The target is a HIT domain-containing protein, or possibly one domain of it. The site lies mainly on two helices and their adjoining loops, where nonpolar side chains sit among polar ones.

Target sequence: MSFELHPQLAKDTTVLGHFPLCVALLHKDNTVPWVILVPQRNNLKELHHLPMHEQQQFLLESQAVSQALEATFQPDKLNLGALGNMVPQLHIHHIARFQTDAAWPGPIWGNTQGIFRDDEEQQQLHTRISNVLSLSSLFSKAK

The starting design is a helical minibinder of 74 residues: DERLERLLRFLIRRFGEENEEHRAALESERFRRILRILLDMFERSDTVSPEEFIEVLIDAAAGFLERAARRRRR

A model of the two together, with the target as the first chain:
Amino acid sequence: MSFELHPQLAKDTTVLGHFPLCVALLHKDNTVPWVILVPQRNNLKELHHLPMHEQQQFLLESQAVSQALEATFQPDKLNLGALGNMVPQLHIHHIARFQTDAAWPGPIWGNTQGIFRDDEEQQQLHTRISNVLSLSSLFSKAK
Amino acid sequence: DERLERLLRFLIRRFGEENEEHRAALESERFRRILRILLDMFERSDTVSPEEFIEVLIDAAAGFLERAARRRRR
């Protein structure tokens, strides 16, 4: 069966590219740089339901995303989380946070204006992040 | 780390030769950390040419300098 990304995730993001396990998505919310990793496995709701070697693969991919966010944006902190109450397809947020960002010090969820970047701004950010991610041999840029 | 120091000198020549604020920013511990991250990613890569890596470094330094300038205005 082919993997299908949940419609809400697809609507809210642009596709940065693919790792062996995950597709990497850039969220459109203009508040902060926000990358989502989605393991390309159907019917997956929890990380610990993956075989151990795939959980380890996720950590390698998560590390690459975290490194790219740190190098690109120099955030004050990274927030990492998986909530899933509204969108149960497992997706893991990697969010660059700044003491000046609109949601600080709270979590990003429920604390943004929900305003998306326009296509040009989204593409510029997309290119910046994907260029750094491409330093990882695990990552393949989206077309 | 001699490779990191060579890359840092390259970036300082490009951005900081006649700009003391740029030179100071690129010599900071913050920027050294960023350069270490990028170098570590590149060393594990077998698909990125040295030329592509240099372009990533140049873009990273430019972005860092822009952000550092904004921080100083506070």

Every structure and outcome here is a computed prediction, with no measurement behind it.

At the start, binder helix 3 lays Ile34, Ile37, Leu38 and Met41 across the site. The target's Leu135 is surrounded by the binder's Leu38, Met41, loop residue Val48, and Phe53 and Val56 of helix 4. Each step makes replacements in the working design, the best so far, and is judged against it.

Step 1 makes L38I and M41S. By the model's reckoning, this variant is a weaker binder than the working design. Binder Leu38 originally touches the target's Ala71 and Leu135, while Met41 spans the target's Gln67, Val132 and Leu135. The variant has no reliable placement and is dropped. Serine probably covers this nonpolar patch poorly, though isoleucine's different branching may also matter.

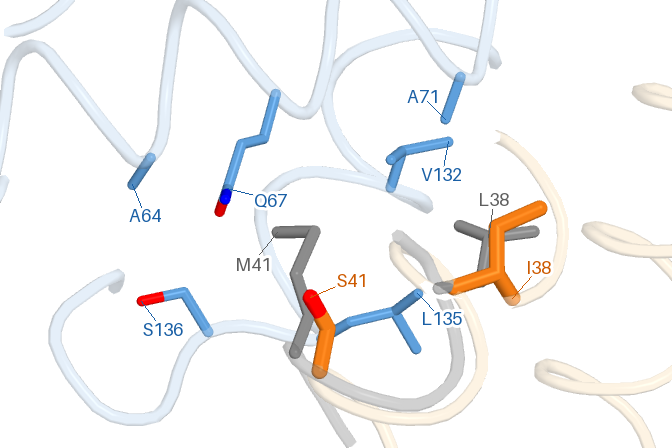
M41S and L38I, with old side chains in gray, new ones in orange, and target residues including Ala71, Val132 and Leu135 in blue. Here and below, any dashes link polar atoms that lie close in one sampled model; a bond that most other predictions lack is treated as absent in the text.

For step 2, consider M41V with V56L. Predicted affinity is lowered, and the working design stays. Both binder positions originally meet the target's Leu135, from different helices. Valine lacks methionine's reach and leucine adds bulk, so either could spoil the fit, but the new arrangement is too uncertain to tell.

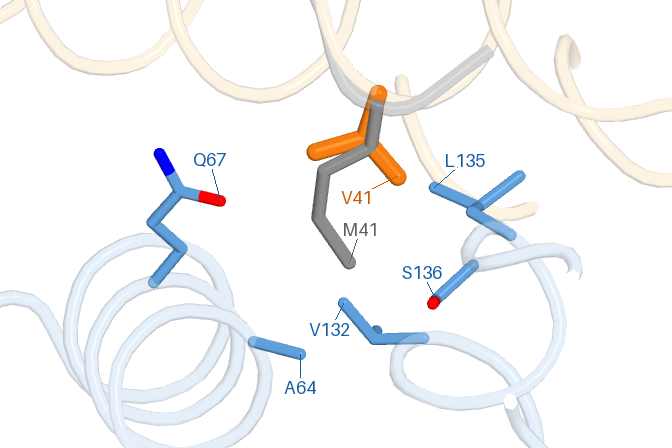
M41V beside target Gln67, Val132 and Leu135.

In step 3, the combined L38F, R44K and S45M change is predicted to be about neutral for binding. The binder shifts. Its Phe38 adds target Val132 to leucine's partners, Lys44 remains marginal, and loop residue Met45 settles against target Ala64, Gln67 and Ser136. Binder Asp46 gains backbone hydrogen bonds with target Ser137, but Ile34 and Ile37 lose target Ala71 and Gln67, respectively. Gains and losses seem to cancel, and nothing is carried forward.

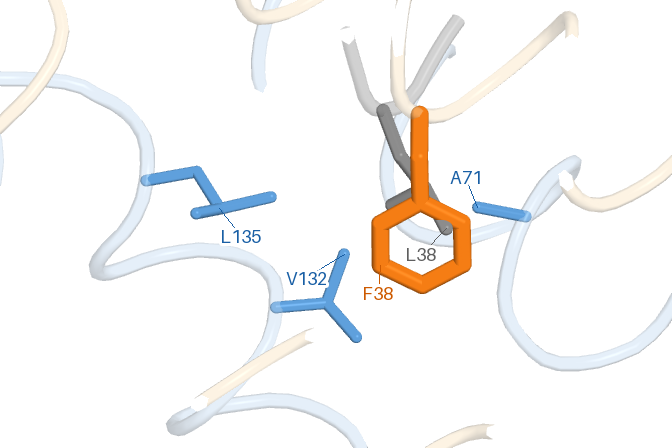
L38F with target Ala71, Val132 and Leu135.

Step 4 brings I34H and I37N, a mutant that looks like a setback in the prediction. In the working design, Ile34 rests on target Ala71 and Gln74, and Ile37 on target Gln67 and Glu70. Even glutamine and glutamate have hydrocarbon stretches that nonpolar side chains can cover, and the polar replacements may do this less well. No dependable complex emerges, and both are discarded.

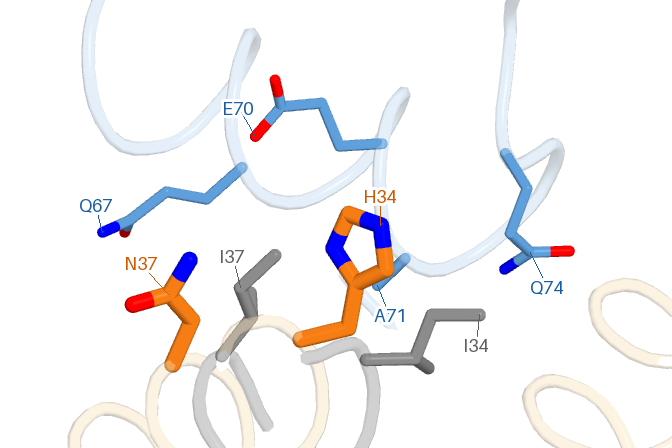
I34H and I37N near target Gln67, Glu70, Ala71 and Gln74.

Step 5 makes G63A and R67K in helix 4. In this variant, the binder's computed hold on the target is stronger. Binder Gly63 has no steady partner, whereas Ala63 grazes target Arg128. Binder position 67 trades contact with target Phe98 for a hydrogen bond to the backbone of target Phe73. That bond may help, as may alanine's greater preference for helices. Both replacements enter the working design.

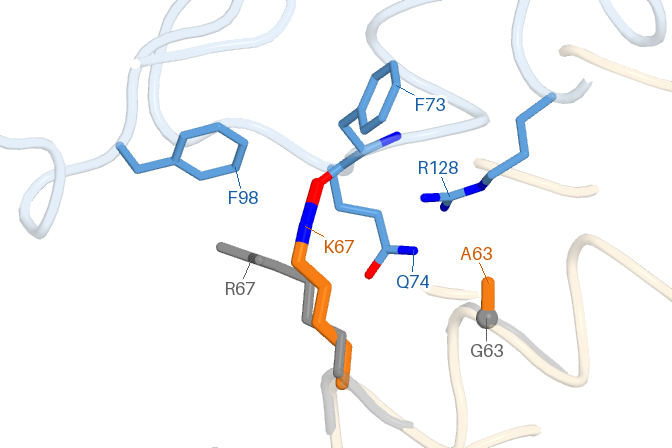
R67K and G63A with target Phe73, Phe98 and Arg128.

For I34F with F64Y, step 6, the model reports impaired binding. Binder Ile34 sits against target Ala71 and Gln74, and binder Phe64 meets the same glutamine from helix 4. A ring at 34 may crowd this spot, but without a trustworthy pose its effect cannot be separated from that of the added hydroxyl at 64. Neither is kept.

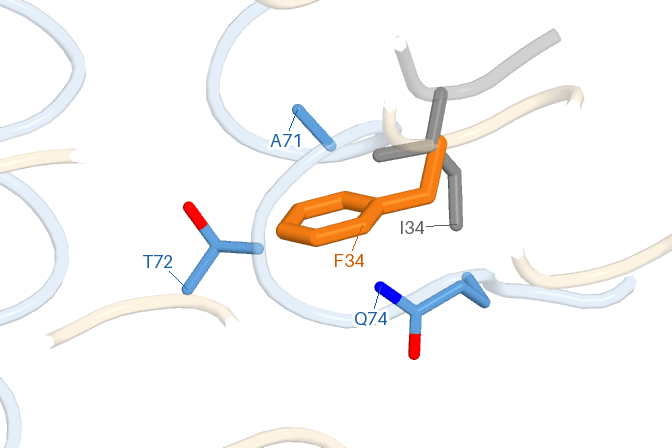
I34F beside target Ala71, Thr72 and Gln74.

Step 7 is L38W alone. The model reckons this a far weaker binder than the working design, and it is dropped. Binder Leu38 bridges the two target helices at Ala71 and Leu135, while the tryptophan variant finds no clear placement. Since phenylalanine is tolerated alongside other replacements in step 3, the likely problem is the size of the double ring.

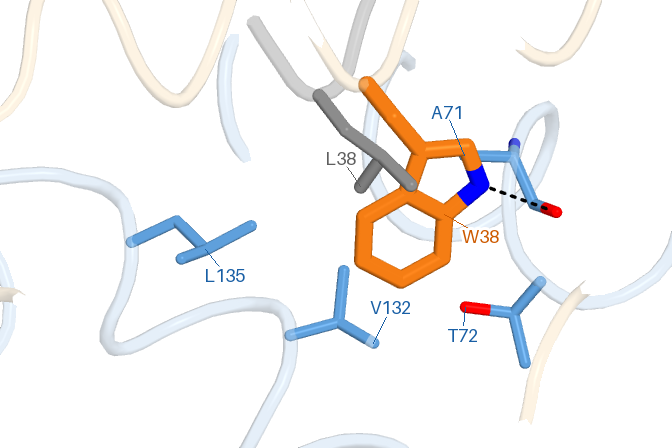
L38W among target Ala71, Val132 and Leu135.

For step 8, consider L38I with V56L. Expected affinity falls, so binder Leu38 and Val56 remain. Both normally lean on target Leu135, and their replacements cannot be placed with confidence. These swaps preserve nonpolar character, which suggests that side-chain shape matters at one or both positions.

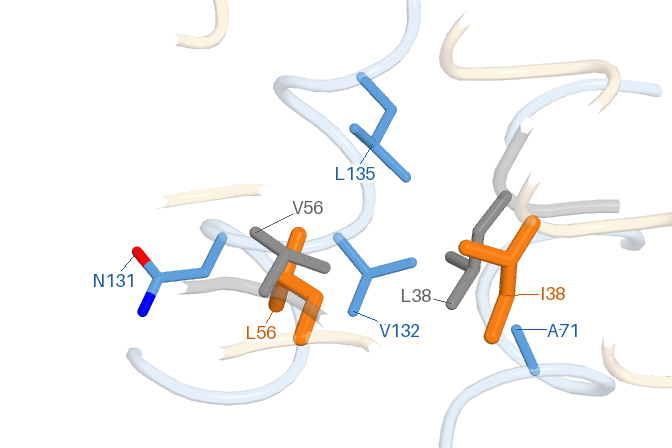
V56L and L38I with target Ala71, Val132 and Leu135.

In step 9, the E20P, E52K and D59E change helps predicted binding. None of the original residues has a steady target contact. On binder helix 4, Glu59, one carbon longer than aspartate, now hydrogen-bonds to target Asn131, a plausible source of the gain. Binder Lys52 lands near target Lys141, a pairing of like charges that does not explain an improvement, and Pro20 in helix 2 still has no lasting partner. All three are carried forward, with their separate effects unknown.

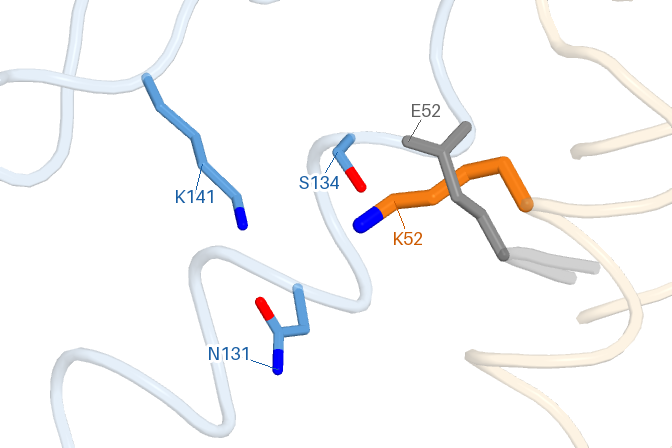
E52K near target Asn131, Ser134 and Lys141.

Step 10 combines I34F, D46Y and V56Y. As modelled, this mutant looks like a long way backward, and it is set aside. In the working design, Ile34 meets target Ala71 and Gln74, Val56 meets target Val132 and Leu135, and loop residue Asp46 only brushes target Ser137. Rings at the two packed positions could hold the helices off the target, though there is no credible pose to confirm it.

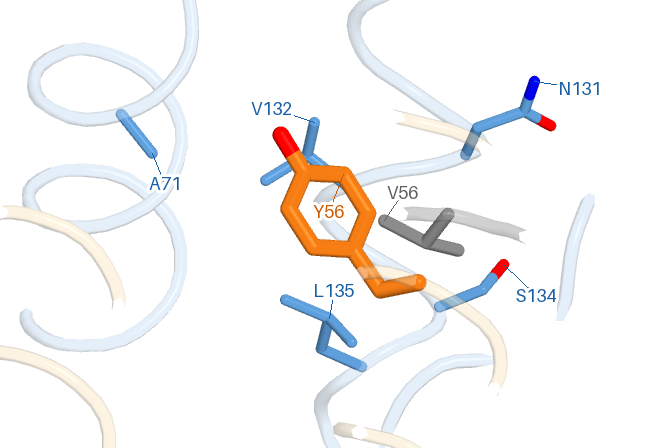
V56Y with target Asn131, Val132 and Leu135.

Step 11 makes I37Y, S45Q and T47H. The binder's predicted hold is far weaker. Its Tyr37 keeps target Gln67 and Glu70 but loses Ala71, which Ile37 reaches in the working design. In the binder loop, Gln45 rests on target Ser137 and His47 hydrogen-bonds to the backbone of target Ser134. Among other shifts, binder Met41 loses target Val132 and binder Ile34 loses target Gln74. New contacts at the edge apparently fail to offset poorer central packing, and the variant is dropped.

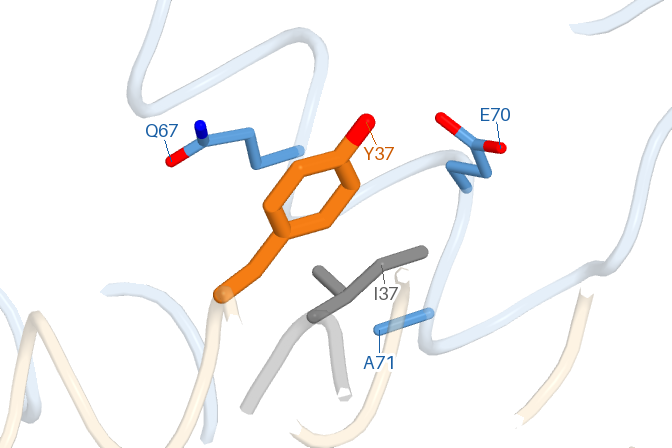
I37Y beside target Gln67, Glu70 and Ala71.

For I34Y, step 12, the model's verdict is severely impaired binding. Isoleucine's contacts with target Ala71 and Gln74 give way to an unresolved complex, so the working design stands. This single replacement supports what the histidine and phenylalanine combinations only suggest: binder position 34 probably has too little room for a ring.

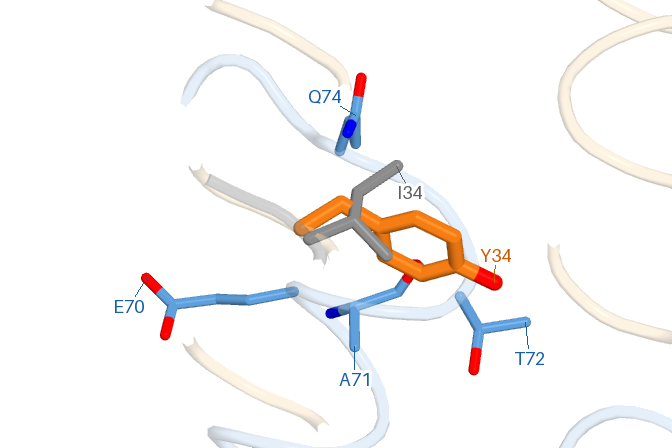
I34Y with target Glu70, Ala71 and Gln74.

Step 13 pairs I34L with F53V. By the model's estimate, this is a much weaker binder, and it is not kept. Leucine redistributes the bulk facing target Ala71 and Gln74, while valine may be too short to reach target Leu135 as binder Phe53 does. With no reliable structure, either could be responsible.

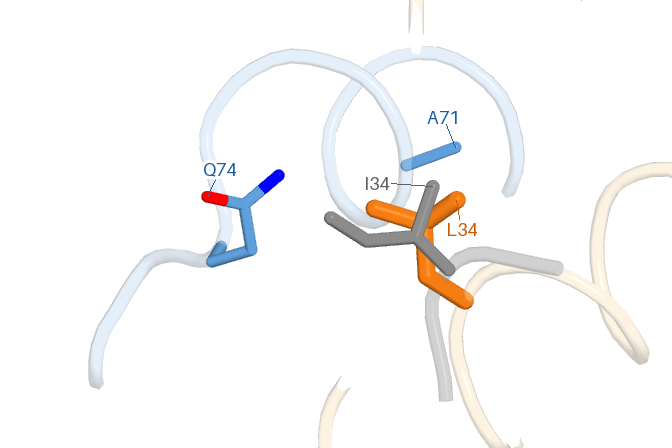
I34L near target Ala71 and Gln74.

For step 14, consider D40F, M41S and F64S. Computed affinity is sharply lowered, no settled pose appears, and all three are discarded. Phenylalanine cannot form the side-chain hydrogen bond that binder Asp40, on helix 3, makes to target Gln67. Serine is unlikely to match binder Met41 in covering target Val132 and Leu135. Binder Phe64 only skims target Gln74 in the working design, although it might also support the binder's own fold.

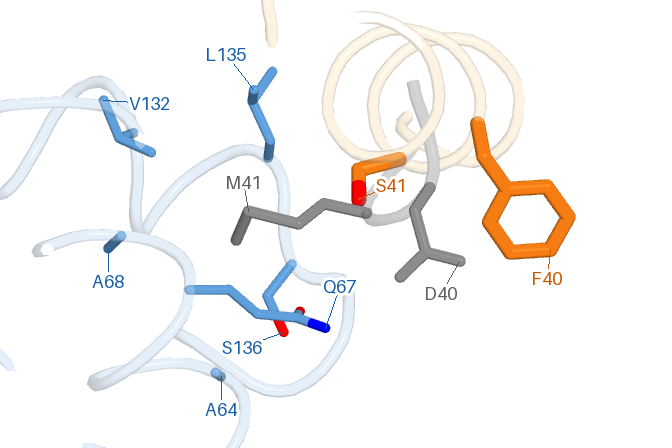
M41S and D40F with target Gln67, Val132 and Leu135.

In step 15, the I34A change is predicted to help binding. Alanine keeps the contact with target Ala71 and gives up Gln74. The binder's Arg30 and Phe64 now lie against that glutamine, and Arg30 also hydrogen-bonds to its backbone. The smaller side chain seems to let these other residues settle onto the target. Ala34 joins the working design.

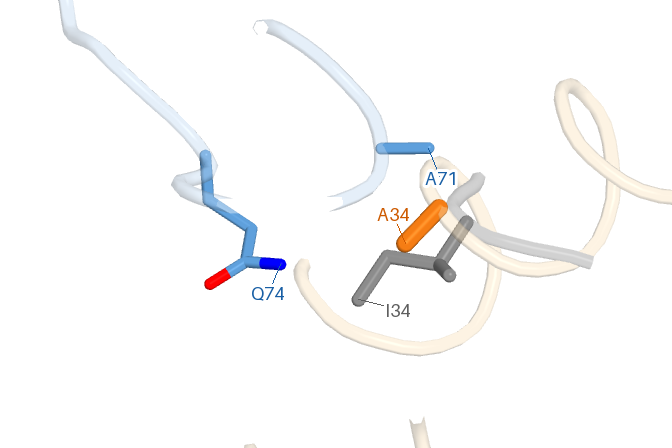
I34A beside target Ala71 and Gln74.

Step 16 makes M41L and T47E, and in the prediction this mutant looks like a major setback. Binder Leu41 retains target Leu135 but loses methionine's other partners, Gln67 and Val132, and binder Leu38 comes off Leu135. In the loop, Glu47 only grazes target Ser137, where threonine sits firmly. A new salt bridge from binder Arg30 to target Asp76 does not compensate. Thinner central packing is the likely cause, and neither replacement is kept.

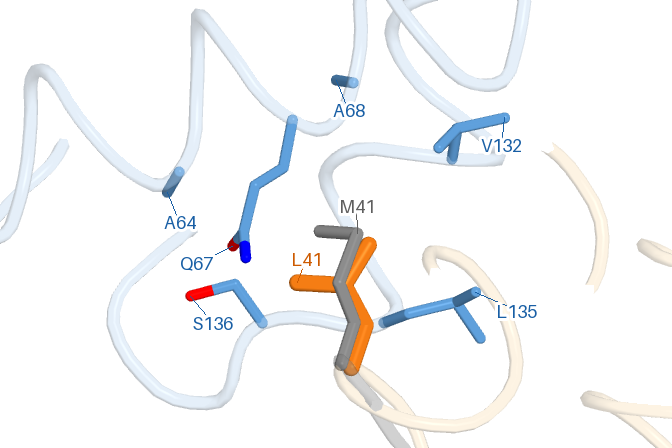
M41L among target Gln67, Val132 and Leu135.

Step 17 makes F53L and A60V in helix 4. In this variant, the modelled hold on the target is stronger. Binder Leu53 preserves phenylalanine's contact with target Leu135, and Val60 lightly touches target Ala71 and Val132, where alanine has no steady partner. The pair may fit the nonpolar patch more closely, though such small contact changes explain little. Both are kept.

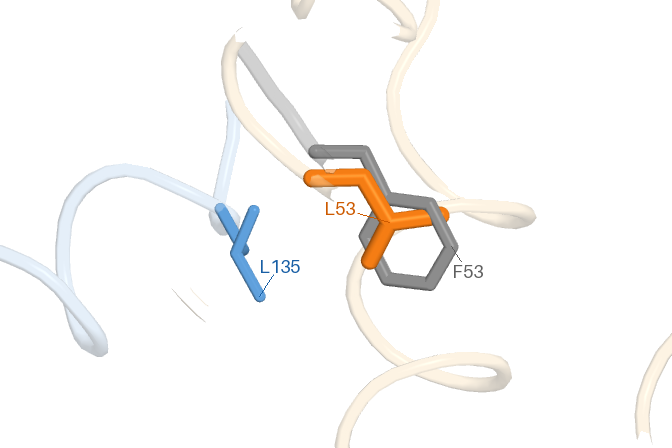
F53L beside target Leu135.

The best design overall is the one from step 17, carrying E20P, I34A, E52K, F53L, D59E, A60V, G63A and R67K. It is predicted to bind far better than the start, with a confidently modelled interface.

Final sequence: DERLERLLRFLIRRFGEENPEHRAALESERFRRALRILLDMFERSDTVSPEKLIEVLIEVAAAFLEKAARRRRR

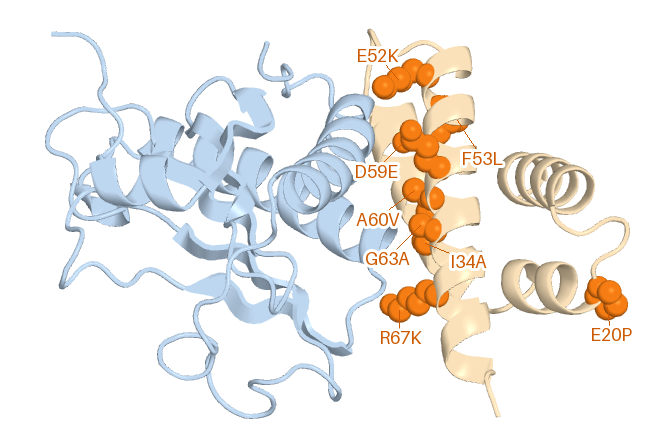
The whole final complex, with the target in pale blue, the binder in pale orange, and side chains that differ from the start as orange spheres.

The predictions favor a closely fitted nonpolar surface over the target's Ala71, Val132 and Leu135. On the binder, that means Ile37, Leu38 and the long, flexible Met41 in helix 3, joined by Val48, Leu53 and Val56. Position 34 does best with a small side chain, and alanine there is the only gain traced to a single replacement.

Around this center, the favored design uses long polar side chains for hydrogen bonds: binder Arg30 and Lys67 to the target backbone at Gln74 and Phe73, and binder Arg44 and Glu59 to target Gln63 and Asn131, respectively. Their individual worth is untested.

The predictions argue against a ring at binder position 34 and tryptophan at 38. On the less direct evidence of combined replacements, they also discourage shortening or branching Met41, enlarging Val56, replacing Ile37 with a polar or aromatic residue, and trading central packing for extra contacts at the edge.